Researcher: The binder covers a patch of helix, strand and loop on a bacterial cytokinin riboside 5'-monophosphate phosphoribohydrolase. It is a nanobody, numbered sequentially along its chain.

Target: MLRKVAVFCGSSLSNKEIYHENAIQLGQLLASNNIELVYGGSDTGLMGILASAVIDNGGTVIGVLPDFLKKREIAHNKLSQLIVVNTMHERKAMMNELSDAFIALPGGLGTLDELFEMLTWLQLGLHQKQIILLNIDGFYDPLLAFLQTMSDQKFLKPLDPSRFLVCNSTEDGIKALKNRMP

Starting nanobody: QVQLVESGGGLVQAGDSLTLSCAASGRTASKYNTGWFRQHPGKEREFVASIRSKRGTTYYADSVKGRFTISRDDVKNMVYLQMNSLKPEDTAVYYCAAARYNTLPRYVESYDYWGQGTQVTVSS

The predicted pose of the binder on its target:
């Protein structure tokens, strides 16, 4: 049974309501499916919206926050657990260790850093967990096109289609995880 | 649960046009990424074209770009492959395929559901 899911998402607010709405919906879905959220620990941007949505719906949230970012990112004060680590490497390692699967919402470079580390580890066989890319409003269309370019030019071996999935909505993302994790 | 049935294959001459159709069960055309693959005698299936669900982004193999067009009709739940300027090298069995969540549309392994195929033969 799927117990914990790490979510990578932006620490900034977007000027588009659809990203906020989808972060809220994901938090609601995680809580209602009894899936614990593992995330970056910040109360800012989509990260904060997501965490608050899980908490407000009675769910469990575990934050993983590097000590050097505590001054720049305000730790969410209502988390079930906050784990403080020393480096970004430790943050990513801890989020992987805690989690049964991964979801990426829209975000910036930090989101992509987290996403691509898990994709690289998957391709190297360092884990067998599912990774869901939530392509809300086509946000990731350019990335998907570039992944196809990498593959066409033989720099990227085929990604396992049972492990790396692209979904157009949060409902589809949760459904995909549950249906592929008997 | 997803059923795909191809039609529209046949014998044509080089330079002709042909339209392949894929009838899909349920609301597959609007909900699934769909594509066309082909298999030449004695060879592996190869990618021809695909169209993503929702936003309809299309992809084409280099060998067919400019000659083939993939499209869909969400109301009729149909996926089409318009094939123009056909060449003898286009002779193959053509397969319709569908996947809910695939990320790399040109790989056979990315598709969960397949039709039975329809023969296209292009004579010189």
């Amino acid at each position: 049974m799927l117990r914990k899911v790490a979510v990578f998402c932006g620490s900034s607010l977007s000027n588009k309501e659809i990203y906020h709405e989808n972060a809220i919906q994901l938090g609601q879905l995680l809580a209602s499916n009894n899936i614990e959220l593992v995330y970056g620990g910040s109360d800012t941007g989509l990260m904060g919206i997501l965490a608050s949505a899980v908490i407000d719906n009675g769910g469990t949230v575990i934050g993983v926050l590097p000590d050097f970012l505590k001054k720049r990112e305000i730790a969410h004060n209502k988390l079930s657990q906050l784990i403080v680590v020393n480096t970004m490497h430790e943050r990513k390692a801890m989020m992987n260790e805690l989690s049964d699967a991964f979801i990426a919402l829209p975000g910036g470079l930090g989101t992509l850093d987290e996403l691509f580390e898990m994709l690289t580890w998957l391709q190297l066989g360092l884990h067998q967990k599912q990774i869901i890319l939530l392509n809300i409003d086509g946000f990731y269309d350019p990335l998907l096109a570039f992944l196809q370019t990498m593959s066409d030019q033989k720099f990227l071996k085929p990604l396992d289609p049972s492990r790396f999935l692209v979904c157009n909505s949060t409902e589809d993302g949760i459904k995909a995880l549950k249906n592929r994790m008997p | 649960q997803v059923q795909l049935v191809e039609s529209g294959g046949g014998l044509v001459q080089a330079g002709d046009s042909l339209t392949l159709s894929c009838a899909a069960s349920g609301r597959t055309a609007s909900k699934y990424n769909t594509g066309w693959f082909r298999q030449h005698p004695g060879k592996e299936r190869e990618f021809v074209a695909s169209i993503r669900s929702k936003r309809g982004t299309t992809y084409y193999a280099d060998s067919v770009k400019g000659r083939f067009t993939i499209s869909r009709d969400d109301v009729k739940n149909m996926v089409y492959l318009q094939m123009n300027s056909l060449k003898p090298e286009d002779t193959a069995v053509y397969y319709c395929a569908a996947a809910r969540y695939n990320t790399l549309p040109r790989y056979v392994e990315s598709y969960d559901y397949w039709g039975q195929g329809t023969q296209v033969t292009v004579s010189s």

How do they meet?

Modeller: CDR3 lies across the target's L147–D152 helical stretch, the loop at P158 and the strand at F164–C167, and reaches D172. CDR2 meets target G138, D141 and N168. All structures and outcomes here are model predictions, untested by experiment.

Researcher: The first round is R52K/L104I. Binder R52 grazes target L144, while L104 rests against target L147, Q148 and S151.

Modeller: The pair is disfavored by the calculation, so the starting design remains the incumbent. No reliable pose emerges, and either mutation could be responsible.

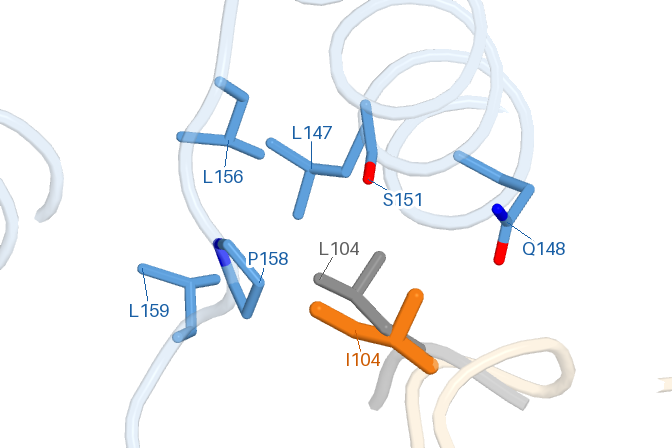
L104I overlaid on the earlier design's pose near L147, Q148 and S151, with the old side chain gray, the new one orange and target residues blue. Here and below, any dashes link polar atoms that lie close in one sampled model; only those that persist from model to model count as bonds in the text.

Researcher: What about R55K/T103S? R55 touches target G138 and forms a salt bridge with D141; T103 lies along the target's F164, L165 and V166.

Modeller: The modelled interface deteriorates, and the incumbent stays. Lysine keeps the charge and serine the hydroxyl, but the variant's placement is too uncertain to show what goes wrong.

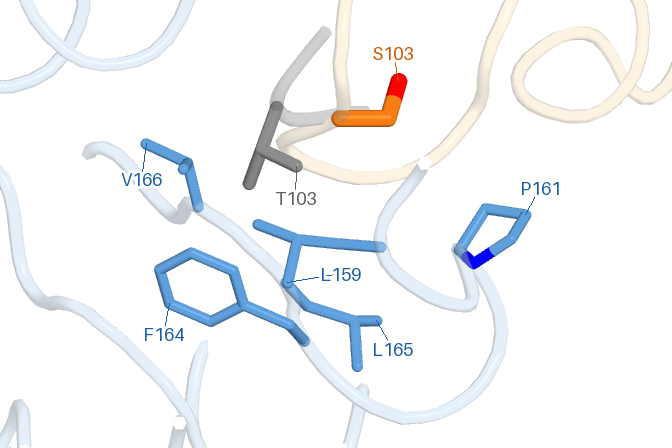
T103S overlaid on the earlier design's pose beside target F164, L165 and V166.

Researcher: S53A changes a serine that hydrogen-bonds to target N168.

Modeller: It is a poorer predicted binder and is dropped. No dependable pose is found. Alanine lacks the hydroxyl, so that bond may help anchor the starting design.

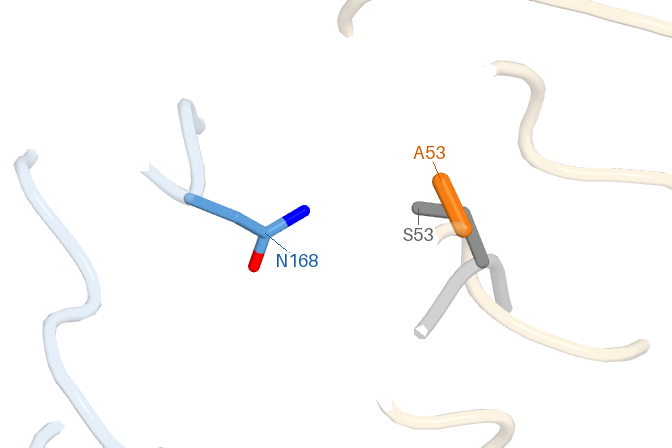
S53A beside target N168.

Researcher: Next is L104S/Y107S. L104 covers target L147, Q148 and S151; Y107 contacts P158 and hydrogen-bonds to S151.

Modeller: This is computed to be unfavorable and is set aside. The binding mode is unresolved, though two small serines presumably bury less surface than leucine and tyrosine.

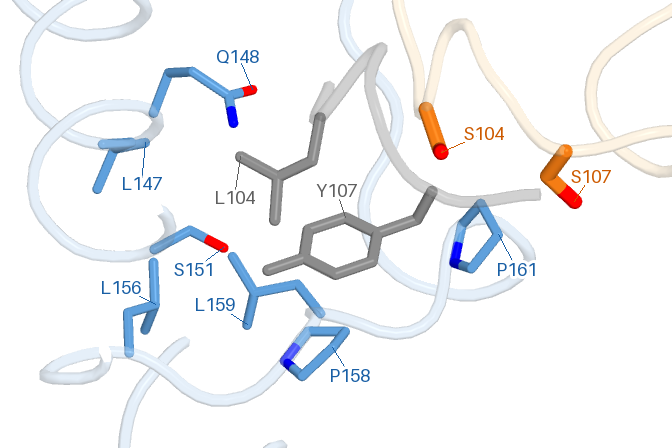
L104S/Y107S near target L147, Q148, S151 and P158.

Researcher: And S53T/Y107R? The serine bonds to target N168, and the tyrosine sits against target S151 and P158.

Modeller: The calculation disfavors it, leaving the starting design in place. Without a trustworthy pose, I cannot separate threonine's extra methyl from arginine's charge as the cause.

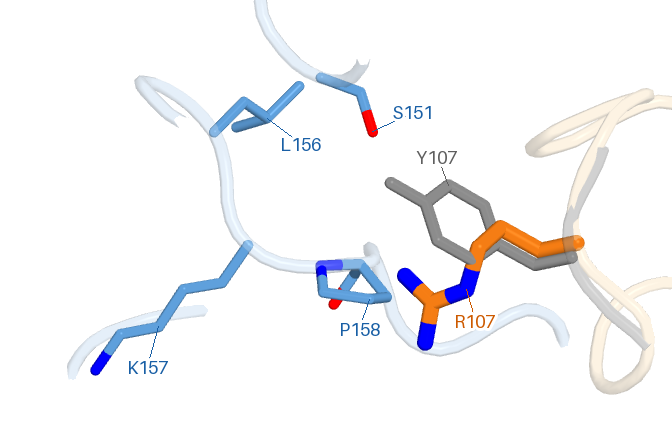
Y107R overlaid on the earlier design's pose near target S151 and P158.

Researcher: Take K54R/T103Y. K54 leans on target N168, and T103 on the strand at F164–V166.

Modeller: The modelled interface improves, and this becomes the incumbent. R54 still touches N168. Y103 contacts target L147, L159 and F164 and hydrogen-bonds to the L159 backbone, while binder L104 gains target P158. A ring plausibly fills this hydrophobic patch better than threonine, although the gain belongs to the pair.

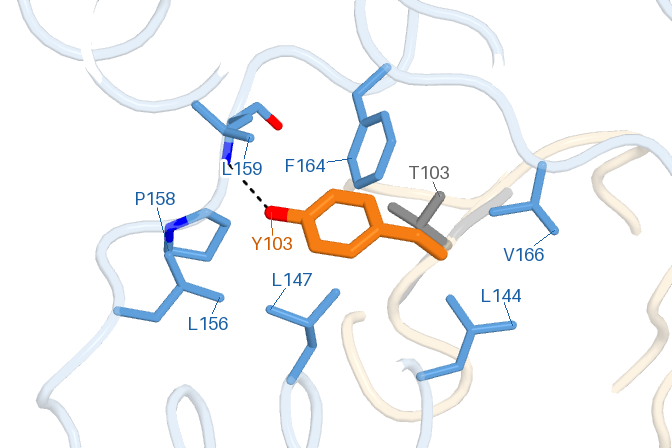
T103Y among target L147, L159 and F164.

Researcher: Then P105L/Y107H. P105 only brushes target Q148, and Y107 now rests on target P158.

Modeller: The result is a better predicted binder, and both mutations carry forward. The L105 backbone hydrogen-bonds to Q148, H107 keeps P158, and binder R52 settles against target L144. Replacing proline frees a backbone NH and loosens the loop, which may help, though histidine's share is unknown.

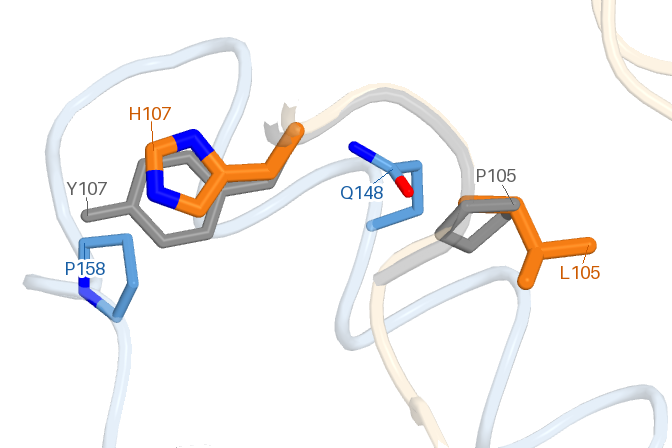
P105L/Y107H beside target Q148 and P158.

Researcher: How about R55G/Y101H? R55 now touches target D137 and G138, with salt bridges to D137 and D141. Y101 contacts target L165, C167, A176 and R180, hydrogen-bonds to D172, and pairs backbone to backbone with V166.

Modeller: This is favored by the calculation and becomes the incumbent. G55 makes no lasting contact, and binder S53 loses its bond to N168. H101 keeps the V166 and D172 bonds and lies against L165–C167, giving up A176 and R180. Binder R54 gains a hydrogen bond to the D137 backbone, and H107 one to target S151. The smaller residues may let both loops reseat, but neither is isolated.

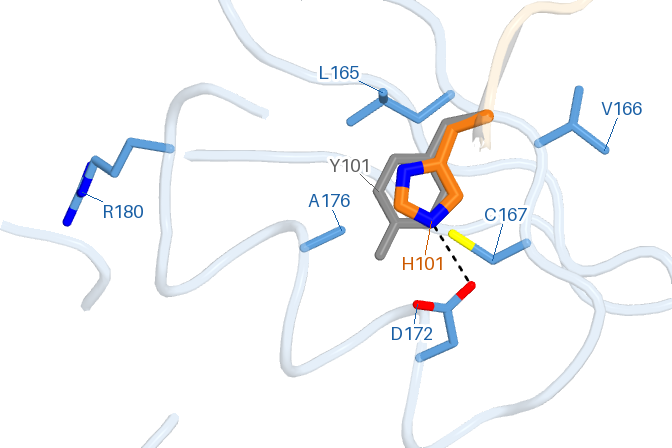
Y101H beside target L165, V166, C167 and D172.

Researcher: Now N102Y/L105I. N102 skims target V166, and L105 has its backbone bond to target Q148.

Modeller: The modelled interface deteriorates sharply, so neither is kept. Y102 touches target P161 and bonds to the L159 backbone, and I105 retains the Q148 bond. Binder R52 and S53 gain hydrogen bonds to the L144 backbone and N168 respectively, while H107 loses P158. The loop may be displaced, but these contacts hardly explain so large a decline.

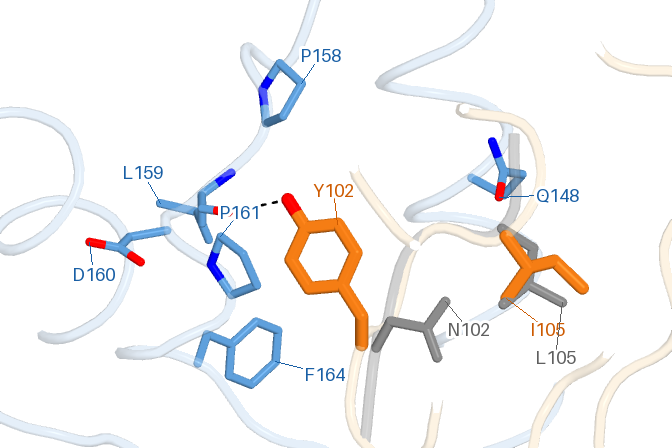
N102Y/L105I near target Q148, L159 and P161.

Researcher: What does Y103H do? The tyrosine touches target L147, L159 and F164 and bonds to the L159 backbone.

Modeller: It is computed to be unfavorable, and tyrosine stays. H103 preserves the bond and the L159 and F164 contacts but misses L147, which binder L104 picks up. The smaller, more polar ring probably fills the patch less well.

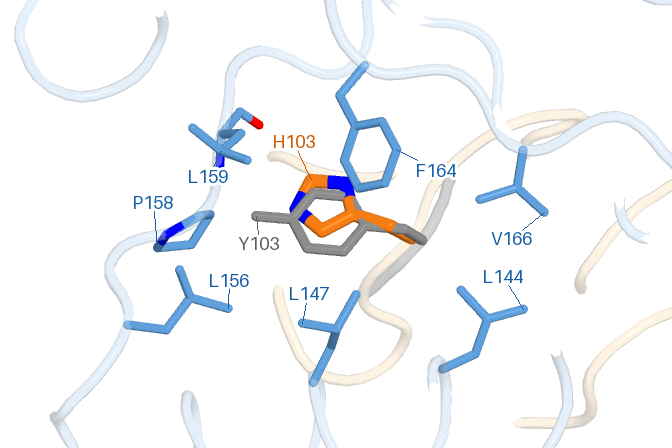
Y103H among target L147, L159 and F164.

Researcher: Consider L104I alone. The leucine now lies against target Q148, S151 and P158.

Modeller: That gives a poorer predicted binder, so the incumbent holds. Isoleucine touches the same residues, leaving the loss unexplained by contacts. Branching nearer the backbone may fit less comfortably.

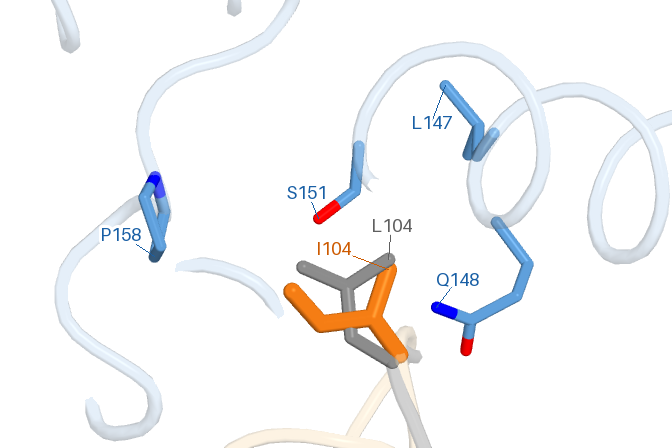
L104I beside target Q148, S151 and P158.

Researcher: And H101W? The histidine runs along target L165–C167, with the backbone bond to V166 and a hydrogen bond to D172.

Modeller: Tryptophan is disfavored by the calculation and discarded. It keeps both bonds and reaches target A176 and R180, but lies less closely against V166. Binder D112 gains a salt bridge with R180, while binder R100 comes near the like-charged target K175. Bulk may shift the loop into a less suitable position.

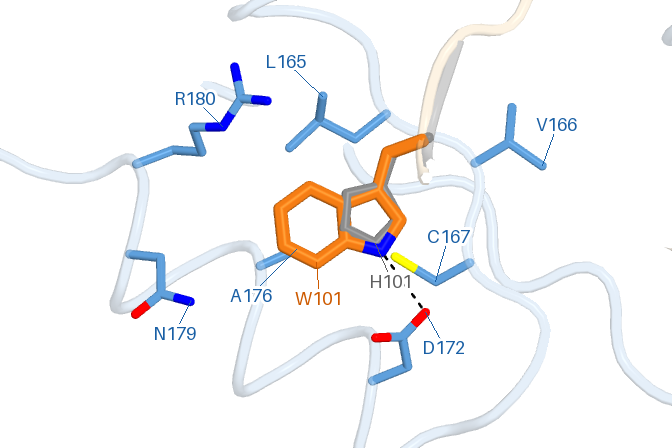
H101W near target L165, V166, C167, D172, A176 and R180.

Researcher: R106K changes an arginine that touches target Q148 and forms a salt bridge with D152.

Modeller: The mutation is computed to be favorable and joins the incumbent. Lysine keeps the same partners and the salt bridge, so the contacts do not reveal why. Its slimmer tip may sit more easily against the helix.

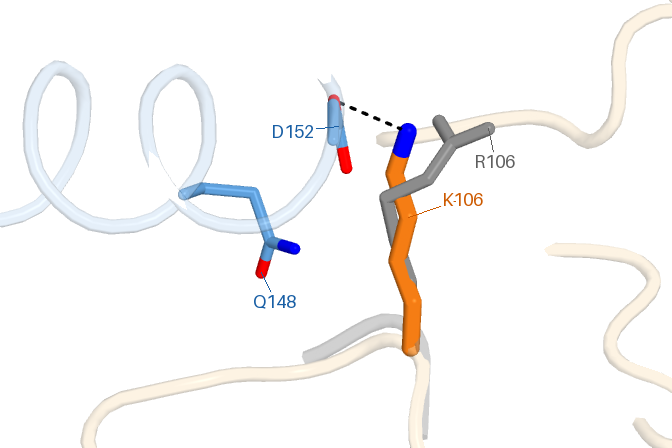
R106K beside target Q148 and D152.

Researcher: What happens with L104A, at the leucine against target Q148, S151 and P158?

Modeller: It is a much poorer predicted binder, and leucine stays. Alanine only grazes Q148. Binder Y103 gains target L156, but R52 loses L144 and H107 its bond to S151. Leucine's size and shape probably both cover the surface and brace neighboring contacts.

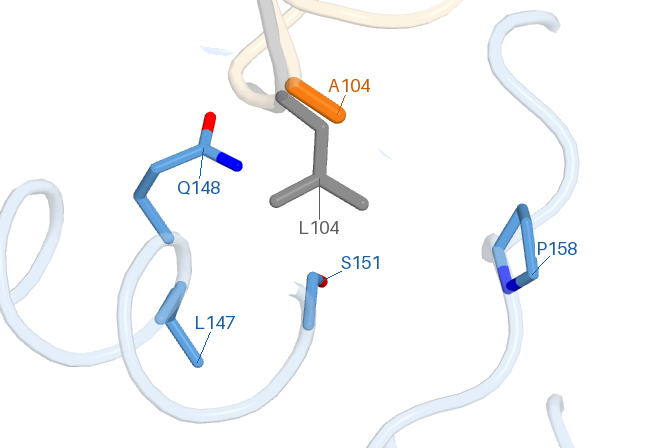
L104A near target Q148, S151 and P158.

Researcher: Then S110D/D112S. S110 lightly brushes target P161, and D112 has no persistent target contact.

Modeller: The modelled interface deteriorates, and the incumbent is unchanged. Neither new residue holds a contact, yet binder H101 loses its close fit against target D172, and H107 loses both S151 and P158. Moving the charge may alter the shape of CDR3 indirectly.

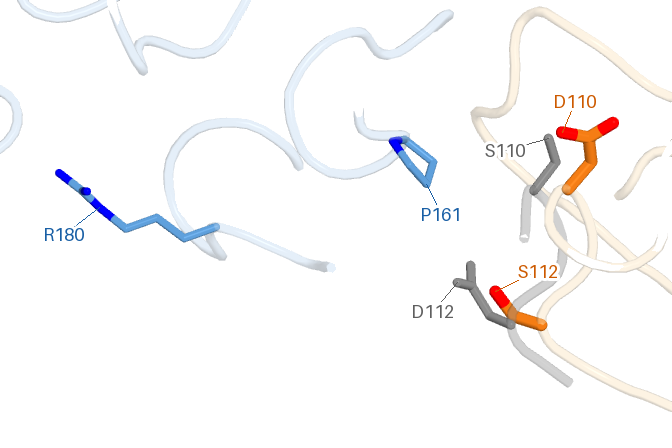
S110D/D112S with target P161 and R180.

Researcher: Which design comes out best overall?

Modeller: The one carrying K54R/R55G/Y101H/T103Y/P105L/R106K/Y107H. It is a far better predicted binder than the start, with a confidently modelled interface.

Final nanobody: QVQLVESGGGLVQAGDSLTLSCAASGRTASKYNTGWFRQHPGKEREFVASIRSRGGTTYYADSVKGRFTISRDDVKNMVYLQMNSLKPEDTAVYYCAAARHNYLLKHVESYDYWGQGTQVTVSS

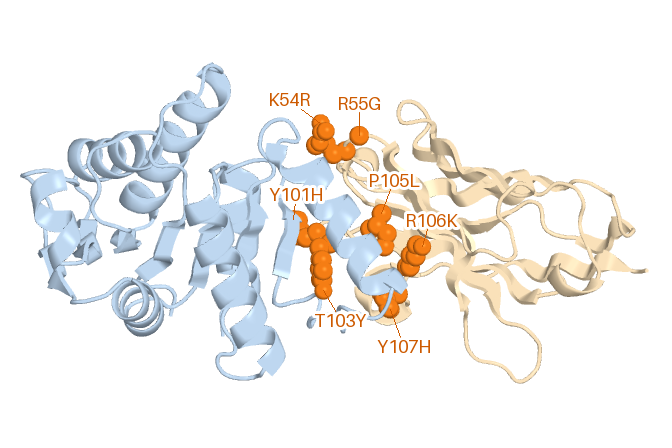
The whole final complex, with the target pale blue, the binder pale orange and the side chains that differ from the start as orange spheres.

Researcher: So what does this target want from a binder?

Modeller: The predictions favor an interface carried mainly by CDR3. They prefer tyrosine at 103 for the target's L147, L159 and F164 patch, and leucine at 104 against Q148, S151 and P158. A compact histidine suits 101, bonding to D172 while its backbone pairs with V166. The favored design also has a backbone bond from L105 to Q148, and H107 against S151 and P158.

Around this core, positive side chains meet target aspartates: binder R54 with D141, R100 with D172, and K106, preferred over arginine, with D152. Binder R52 and Y59 add contacts with target L144 and Q148.

The calculations argue against shrinking 104 or branching it nearer the backbone, histidine at 103, tryptophan at 101, and the pairs N102Y/L105I and S110D/D112S. Extra contacts alone do not guarantee a better predicted binder, and residues that scarcely meet the target can still matter.